# Designing a minibinder against a ChrR-like cupin protein

The target is a ChrR-like cupin domain-containing protein from Pseudomonadota. Its binding site is formed mainly by helices and loops, with hydrophobic patches and charged residues among them.

Target sequence: MAPAAGVSPPAECAWRFCVNPRHHPASDWLLALGAGTLDEAQAAVVAAHAEWCPDCRAKVDCAEAIGGAMLASLPPSAMSAGAFARFLQRMAAADNLREQGSAAPLNGFAHSGLPLSLAKIVPHGIDVLPWKRLAPGVRGVRLPIHSRHGIQLCLFEAEPGAVFDSHTHGGSEMSLVLRGAYHVNGLRFGPGDSEDSEPGSRHMAVADPEEGCLCVAFIEGANRPDGILARLLQPFKGL

The starting binder has 74 residues in three helices: PPSIDQVLSSAFQAVEELVREDSDRALVRLQLILPVLRALARQTGNPEVREFYRAVRDYVREKLRERRRRRRRR

In silico complex, binder last:
């Protein structure tokens, strides 16, 4: 049986994707990934999901085709050299940041078992990272990426059965499970599953009692005028 | 099939209208257009097209950050 996107019966296919995500980023994150309008930390999480989710990768690809069709159907108009500069002056101040964003998700797994987009950020593996203990059975680390607007990219690892507080820090966050699973509010999040968190939400999550959980998350809030050490401890402070 | 110049002209007009509209729908449409602008900048090698692409991208990034901040305050 040839592999089908989003279908992964466990007993039937050694060469199919081993990951079958059931929880996905909302469509606006996928659109922004394709458009190249995500911050680097946000893009890393959403792109990693799309590497493991053919359905979401197809949505990203489809958005480009729609954009092309929209432009091809419009009547042409003249474009002058000066119109560009005048247009920019009329717009609200744009964030003139230099970024090398890639919108296209990579397909496949690195040797480490991580999505390729994340493996590039941790070329020596995750074991050598400066992990901090955040709670009993839970550790975290901030990944070394170019961070803008206070958005951090972090790894979290929880031992089997560990309990951890999944709450926002005044900003948006999204997690993606890389290995194992966690359970919250009666839902299971396994490899490839993403969870969006709204500001102010607070949930106690439990790492899978057999496999624990390794996940990556982006967390907005690092631009707050706290000390740099306080920012490093924010994801799992207290509880 | 439209020529590259026709697509560029249409894109400029569409972006101007969508920025003036300044709505959630307009931001979706701008994001659909951005990959095409990126491809045109690469294909033409034209620095004005590249700067136009970057300006639209940066405008959309800022508007999306503003929208995410408003949602978080609620």
């Amino acid at each position: 049986m040839a592999p089908a996107a989003g279908v992964s019966p466990p007993a039937e296919c050694a060469w199919r994707f081993c990951v079958n995500p059931r929880h996905h980023p909302a469509s606006d994150w996928l659109l922004a990934l394709g458009a190249g309008t995500l911050d680097e930390a946000q893009a890393a999480v959403v792109a990693a999901h799309a590497e493991w989710c053919p359905d979401c990768r197809a949505k990203v690809d489809c958005a480009e085709a729609i954009g092309g069709a929209m432009l091809a159907s419009l009547p042409p108009s003249a474009m002058s050299a000066g119109a560009f500069a005048r247009f920019l002056q009329r717009m609200a101040a744009a964030d003139n940041l230099r970024e090398q964003g890639s919108a296209a998700p990579l397909n496949g797994f690195a040797h480490s078992g991580l999505p390729l987009s994340l493996a590039k950020i941790v070329p020596h593996g995750i074991d050598v990272l400066p992990w901090k203990r955040l709670a009993p059975g839970v550790r975290g680390v901030r990944l070394p990426i170019h961070s803008r607007h206070g958005i951090q990219l972090c790894l979290f690892e929880a031992e089997p059965g560990a309990v951890f507080d999944s709450h926002t820090h005044g900003g948006s966050e999204m997690s993606l499970v890389l290995r194992g699973a966690y359970h919250v509010n009666g839902l299971r999040f396994g490899p490839g599953d993403s969870e969006d968190s709204e500001p102010g939400s607070r949930h106690m999550a439990v790492a899978d009692p057999e496999e624990g959980c390794l996940c990556v998350a982006f967390i907005e809030g690092a631009n707050r005028p706290d000390g740099i050490l306080a920012r490093l401890l924010q994801p799992f402070k207290g509880l | 099939p439209p020529s590259i110049d026709q697509v560029l002209s249409s894109a400029f007009q569409a972006v101007e209208e969508l920025v003036r509209e300044d709505s959630d729908r307009a931001l979706v449409r701008l994001q659909l257009i951005l990959p095409v602008l990126r491809a045109l900048a690469r294909q033409t090698g034209n620095p004005e097209v590249r700067e136009f692409y970057r300006a639209v991208r940066d405008y959309v990034r800022e508007k999306l950050r503003e929208r995410r901040r408003r949602r978080r305050r609620r």

Every structure and outcome here is a computational prediction, untested by experiment. Each variant makes substitutions in the reference, the best binder so far.

## 1. R38T and E51L

With R38T and E51L, predicted affinity falls sharply. In the reference, binder Arg38 on helix 2 hydrogen-bonds to the backbone of target Gly34, while Glu51 on helix 3 has no lasting contact. The variant cannot be placed on the target with confidence. Threonine may be too short to replace arginine's bond, but the two substitutions are not separated.

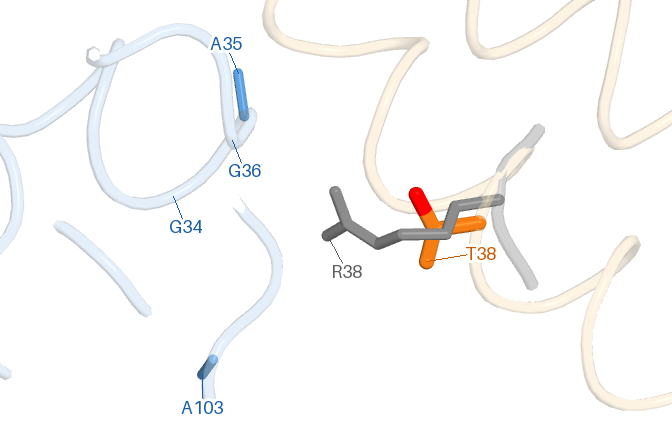
R38T near target Gly34, Ala35 and Gly36, with the old side chain gray, the new one orange and target residues blue. Each close-up shows one of several predicted models, with close polar atoms joined by dashes; only those that persist from model to model count as bonds in the text.

## 2. Q6I and R68K

The Q6I and R68K variant underperforms in silico. On helix 1, Gln6 brushes target Pro76, whereas Ile6 makes no consistent contact. On helix 3, Arg68 rests against target Trp29, which Lys68 only grazes. Lysine lacks the flat guanidinium group that suits an aromatic ring, though either substitution could be responsible.

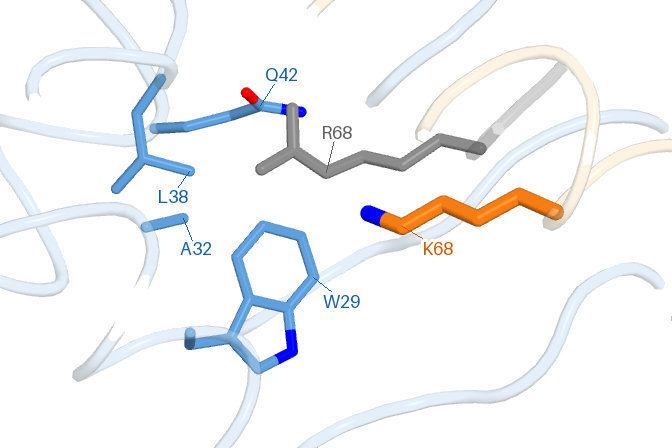
R68K with target Trp29, Ala32, Leu38 and Gln42.

## 3. F12M

F12M raises predicted affinity and becomes the reference. Phe12 on helix 1 packs against target Met79 and Ala83; Met12 keeps both and also reaches Phe84 and Phe87. A flexible chain probably fits this hydrophobic patch better than a rigid ring. Nearby, binder Ser9 gains a hydrogen bond to the backbone of target Ala78, although binder Ala11 and Arg68 lose their packing.

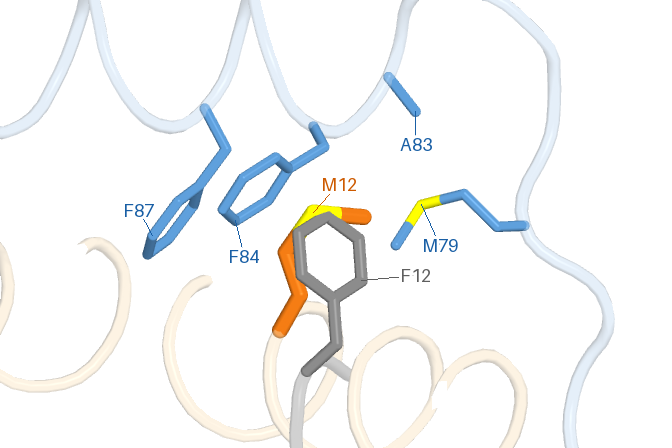
F12M among target Met79, Ala83, Phe84 and Phe87.

## 4. V36A and D58N

Together, V36A and D58N outperform the reference in silico, and both are kept. Val36 on helix 2 lies against target Glu64, Gly67, Gly68 and Leu71, while Ala36 retains only Leu71. On helix 3, Asn58 settles against target Leu97, which Asp58 hardly reaches. A smaller residue may sit more comfortably against the target's glycines, and a neutral amide may suit leucine better than a charge. Neither effect is isolated.

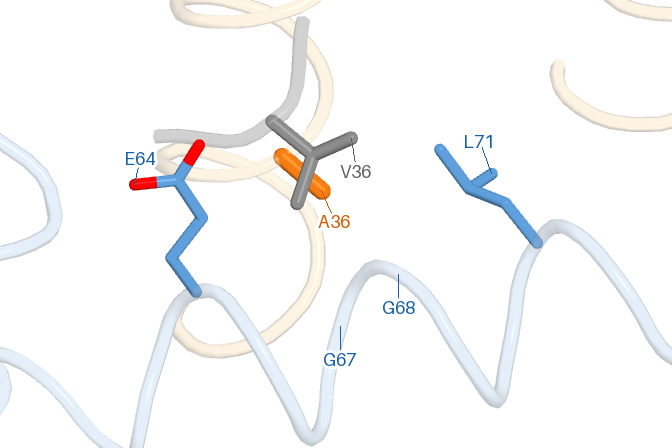
V36A facing target Glu64, Gly67, Gly68 and Leu71.

## 5. D5A, L32Y and P35A

Predicted affinity rises with D5A, L32Y and P35A, which all enter the reference. Ala5, like Asp5, is marginal to the interface. On helix 2, Tyr32 covers the same target residues as Leu32 (Leu31, Ala63, Ile66 and Met70) with a broader side chain. Replacing binder Pro35 with alanine keeps contact with target Glu64 and trades target Ala35 for Ala63.

Removing proline restores a backbone NH and may regularize the helix. Along it, binder Gln31 regains a hydrogen bond to target Thr37, Ile33 returns to target Leu71, and Arg38 bonds to the backbone of target Leu33. The credit belongs to the combination.

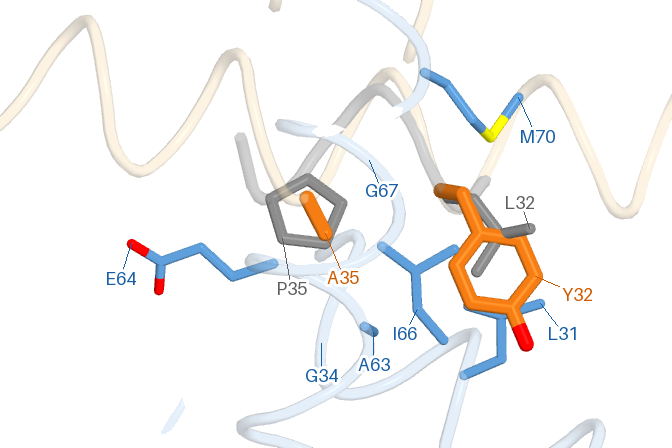
L32Y and P35A with target Leu31, Ala63, Glu64, Ile66 and Met70.

## 6. S10A, E51I and R61K

S10A, E51I and R61K leave predicted affinity about level, so the reference stays. Ala10 still touches target Leu74 but loses serine's hydrogen bonds to the backbone of Pro75 and Ser77. Ile51 meets target Leu88, as Glu51 does. Lys61 preserves packing on target Thr37 and a salt bridge to Asp39, while shedding arginine's close approach to the similarly charged Arg148.

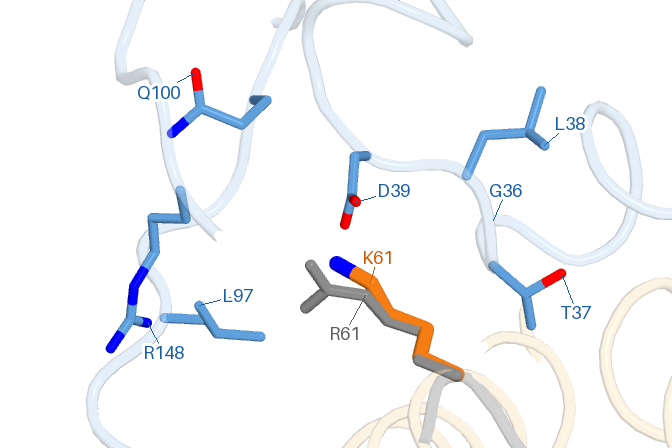
R61K near target Thr37, Asp39 and Arg148.

## 7. P2R

P2R matches the reference in silico and is not adopted. Pro2, in the N-terminal loop, has no stable partner, whereas Arg2 hydrogen-bonds to the backbone of target Leu74. A bond from a chain end may gain little, since water competes for it.

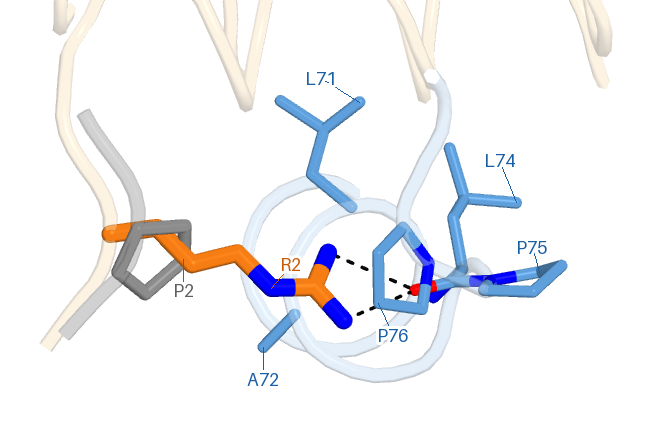
P2R beside target Leu74, Pro75 and Pro76.

## 8. S10D, A11G and L64I

Predicted affinity hardly moves with S10D, A11G and L64I, and the reference stands. Asp10 keeps Ser10's contact with target Leu74, adds Pro76 and concentrates its hydrogen bonds on Ser77. However, binder Gln13 loses its bond to that serine, so gains and losses may cancel. Binder positions 11 and 64 only skim the target before and after.

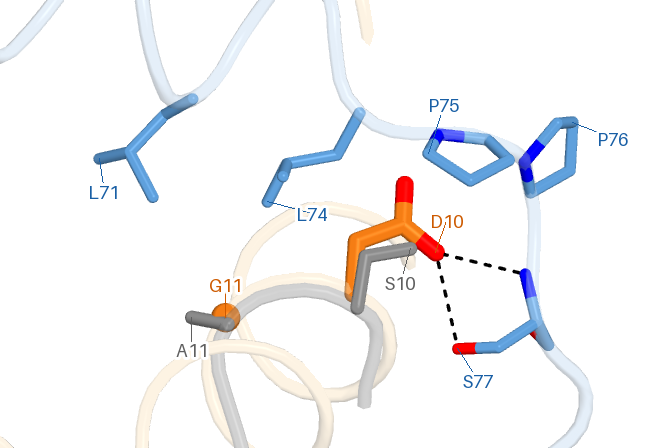
S10D and A11G alongside target Leu71, Leu74, Pro76 and Ser77.

## 9. D22N and R54L

D22N with R54L performs like the reference in silico and is set aside. Binder loop position 22 has no steady contact as either residue. On helix 3, Leu54 gives up Arg54's salt bridge with target Glu99, suggesting that this charge pair contributes little.

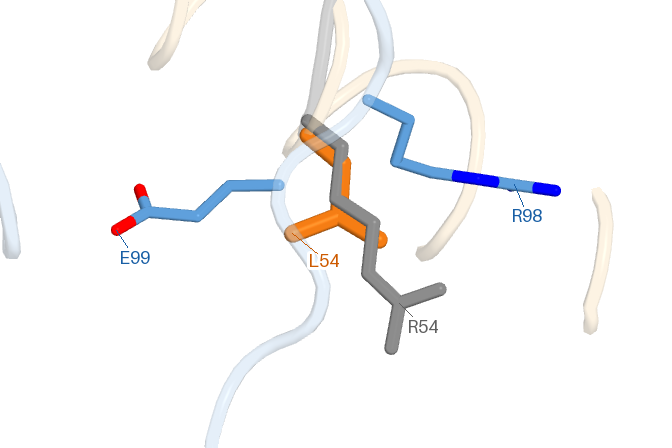
R54L near target Arg98 and Glu99.

## 10. S10A and A14L

S10A combined with A14L underperforms by a wide margin in silico. In the reference, Ser10 and Ala14 both pack against target Leu74. In the variant, neither position holds a contact and the binder shifts, also losing interactions with target Ser77, Leu71 and Glu220. Since variant 6 tolerates S10A, the likelier cause is that leucine is too bulky at position 14.

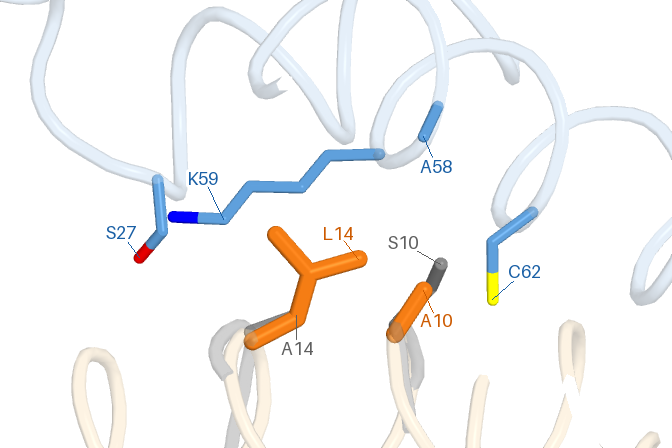
S10A and A14L near target Ser27, Ala58, Lys59 and Cys62, with the old binder overlaid on the new pose.

## 11. R61K

Alone, R61K leaves predicted affinity essentially unchanged and is not kept. Lysine again preserves the contacts with target Thr37 and Asp39. Either positive residue seems adequate, and easing the approach to target Arg148 brings no evident benefit.

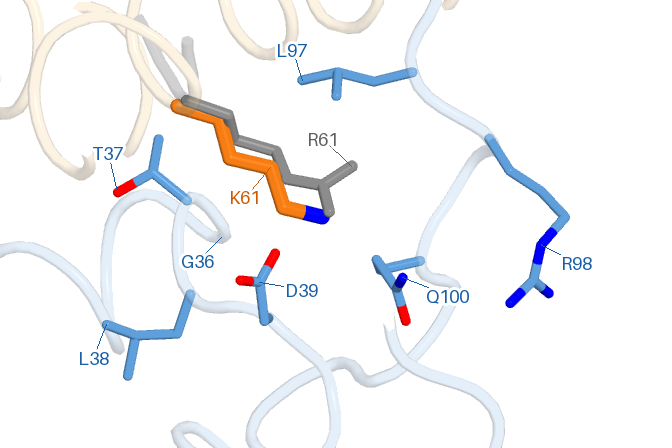
R61K with target Thr37, Asp39 and Gln100.

## 12. A5L

A5L ties with the reference in silico and does not replace it. Ala5 grazes target Met79, and Leu5 grazes both Met79 and Ser77. The position is probably too peripheral to bury the extra hydrophobic surface.

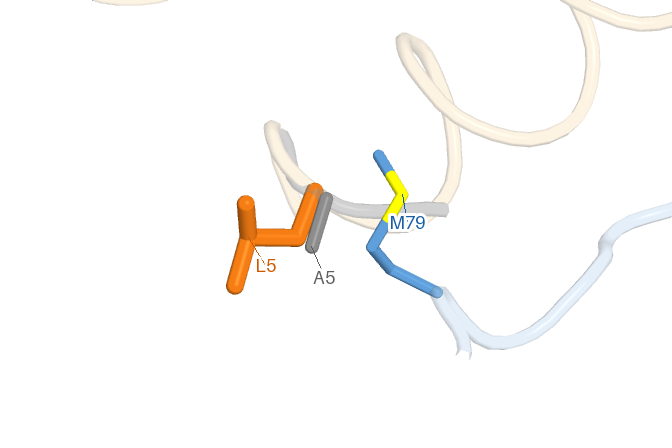
A5L beside target Met79.

## 13. S10A and R54L

Predicted affinity holds steady with S10A and R54L, and the reference remains. Ala10 stays on target Leu74 without serine's hydrogen bonds, and Leu54 cannot form a salt bridge with target Glu99. These polar contacts appear dispensable even together.

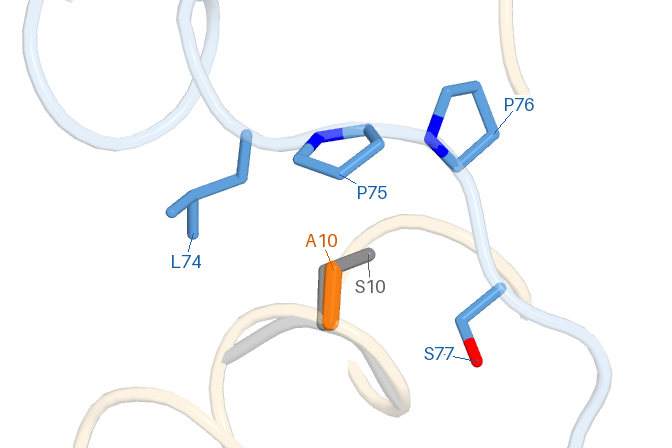
S10A with target Leu74, Pro75, Pro76 and Ser77.

## 14. P2R and R54L

Pairing P2R with R54L makes no appreciable difference in silico, and neither is retained. Arg2 again bonds to the backbone of target Leu74, while Leu54 exchanges the bridge to target Glu99 for faint contact with Leu97.

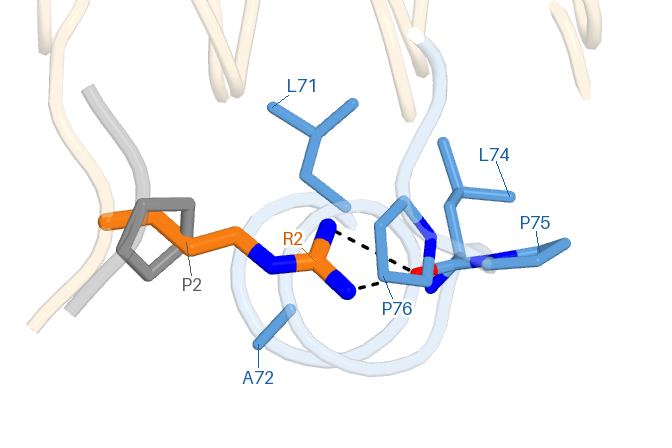
P2R near target Leu71, Leu74 and Pro75.

## 15. A5P and E51A

With A5P and E51A, predicted affinity is about the same, leaving the reference in place. Pro5 brushes target Met79 as alanine does, and proline is often tolerated near the start of a helix. Ala51 loses most of Glu51's packing against target Leu88, apparently at little cost.

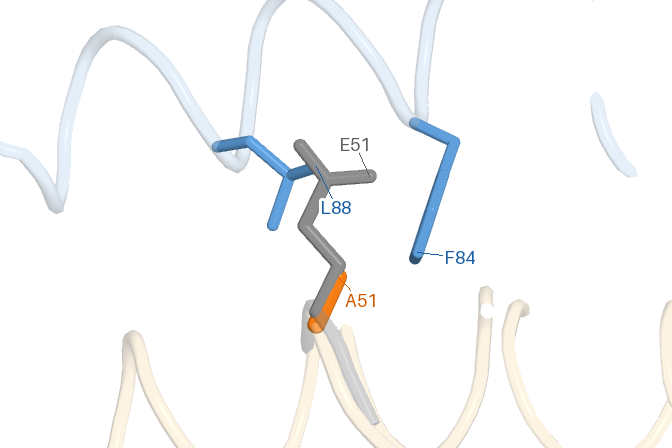
E51A facing target Phe84 and Leu88.

## The best design and what the target wants

Variant 5 is the overall best, carrying D5A, F12M, L32Y, P35A, V36A and D58N. It far outperforms the starting binder in silico, with a confidently predicted interface.

Final sequence: PPSIAQVLSSAMQAVEELVREDSDRALVRLQYILAALRALARQTGNPEVREFYRAVRNYVREKLRERRRRRRRR

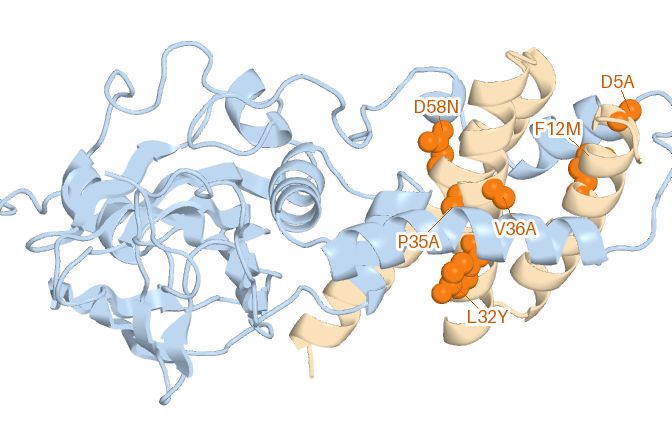
The final complex, with the target pale blue, the binder pale orange and side chains that differ from the start as orange spheres.

The predictions favor good fit on two largely hydrophobic surfaces. Around target Met79, Phe84 and Phe87, they prefer flexible methionine at binder position 12, the only improvement isolated, supported by Val15, Phe52 and Val56. Along target Leu31 and the helix from Ala63 to Leu71, they favor Tyr32 and Ile33 with small residues at 35 and 36. The substitutions at 32, 35 and 36, like neutral Asn58, are supported only in combination.

Among polar contacts, binder position 61 accepts either arginine or lysine opposite target Asp39. Binder Glu16, Arg42 and Arg72 pair with target Arg90, Glu64 and Glu220, but their importance is untested. Positions 2, 5, 10 and 54 tolerate the changes tried without benefit.

The predictions argue against bulk at binder position 14, beside target Leu74. They also suggest caution in replacing binder Arg38, Gln6 or Arg68, although each is changed only alongside another substitution.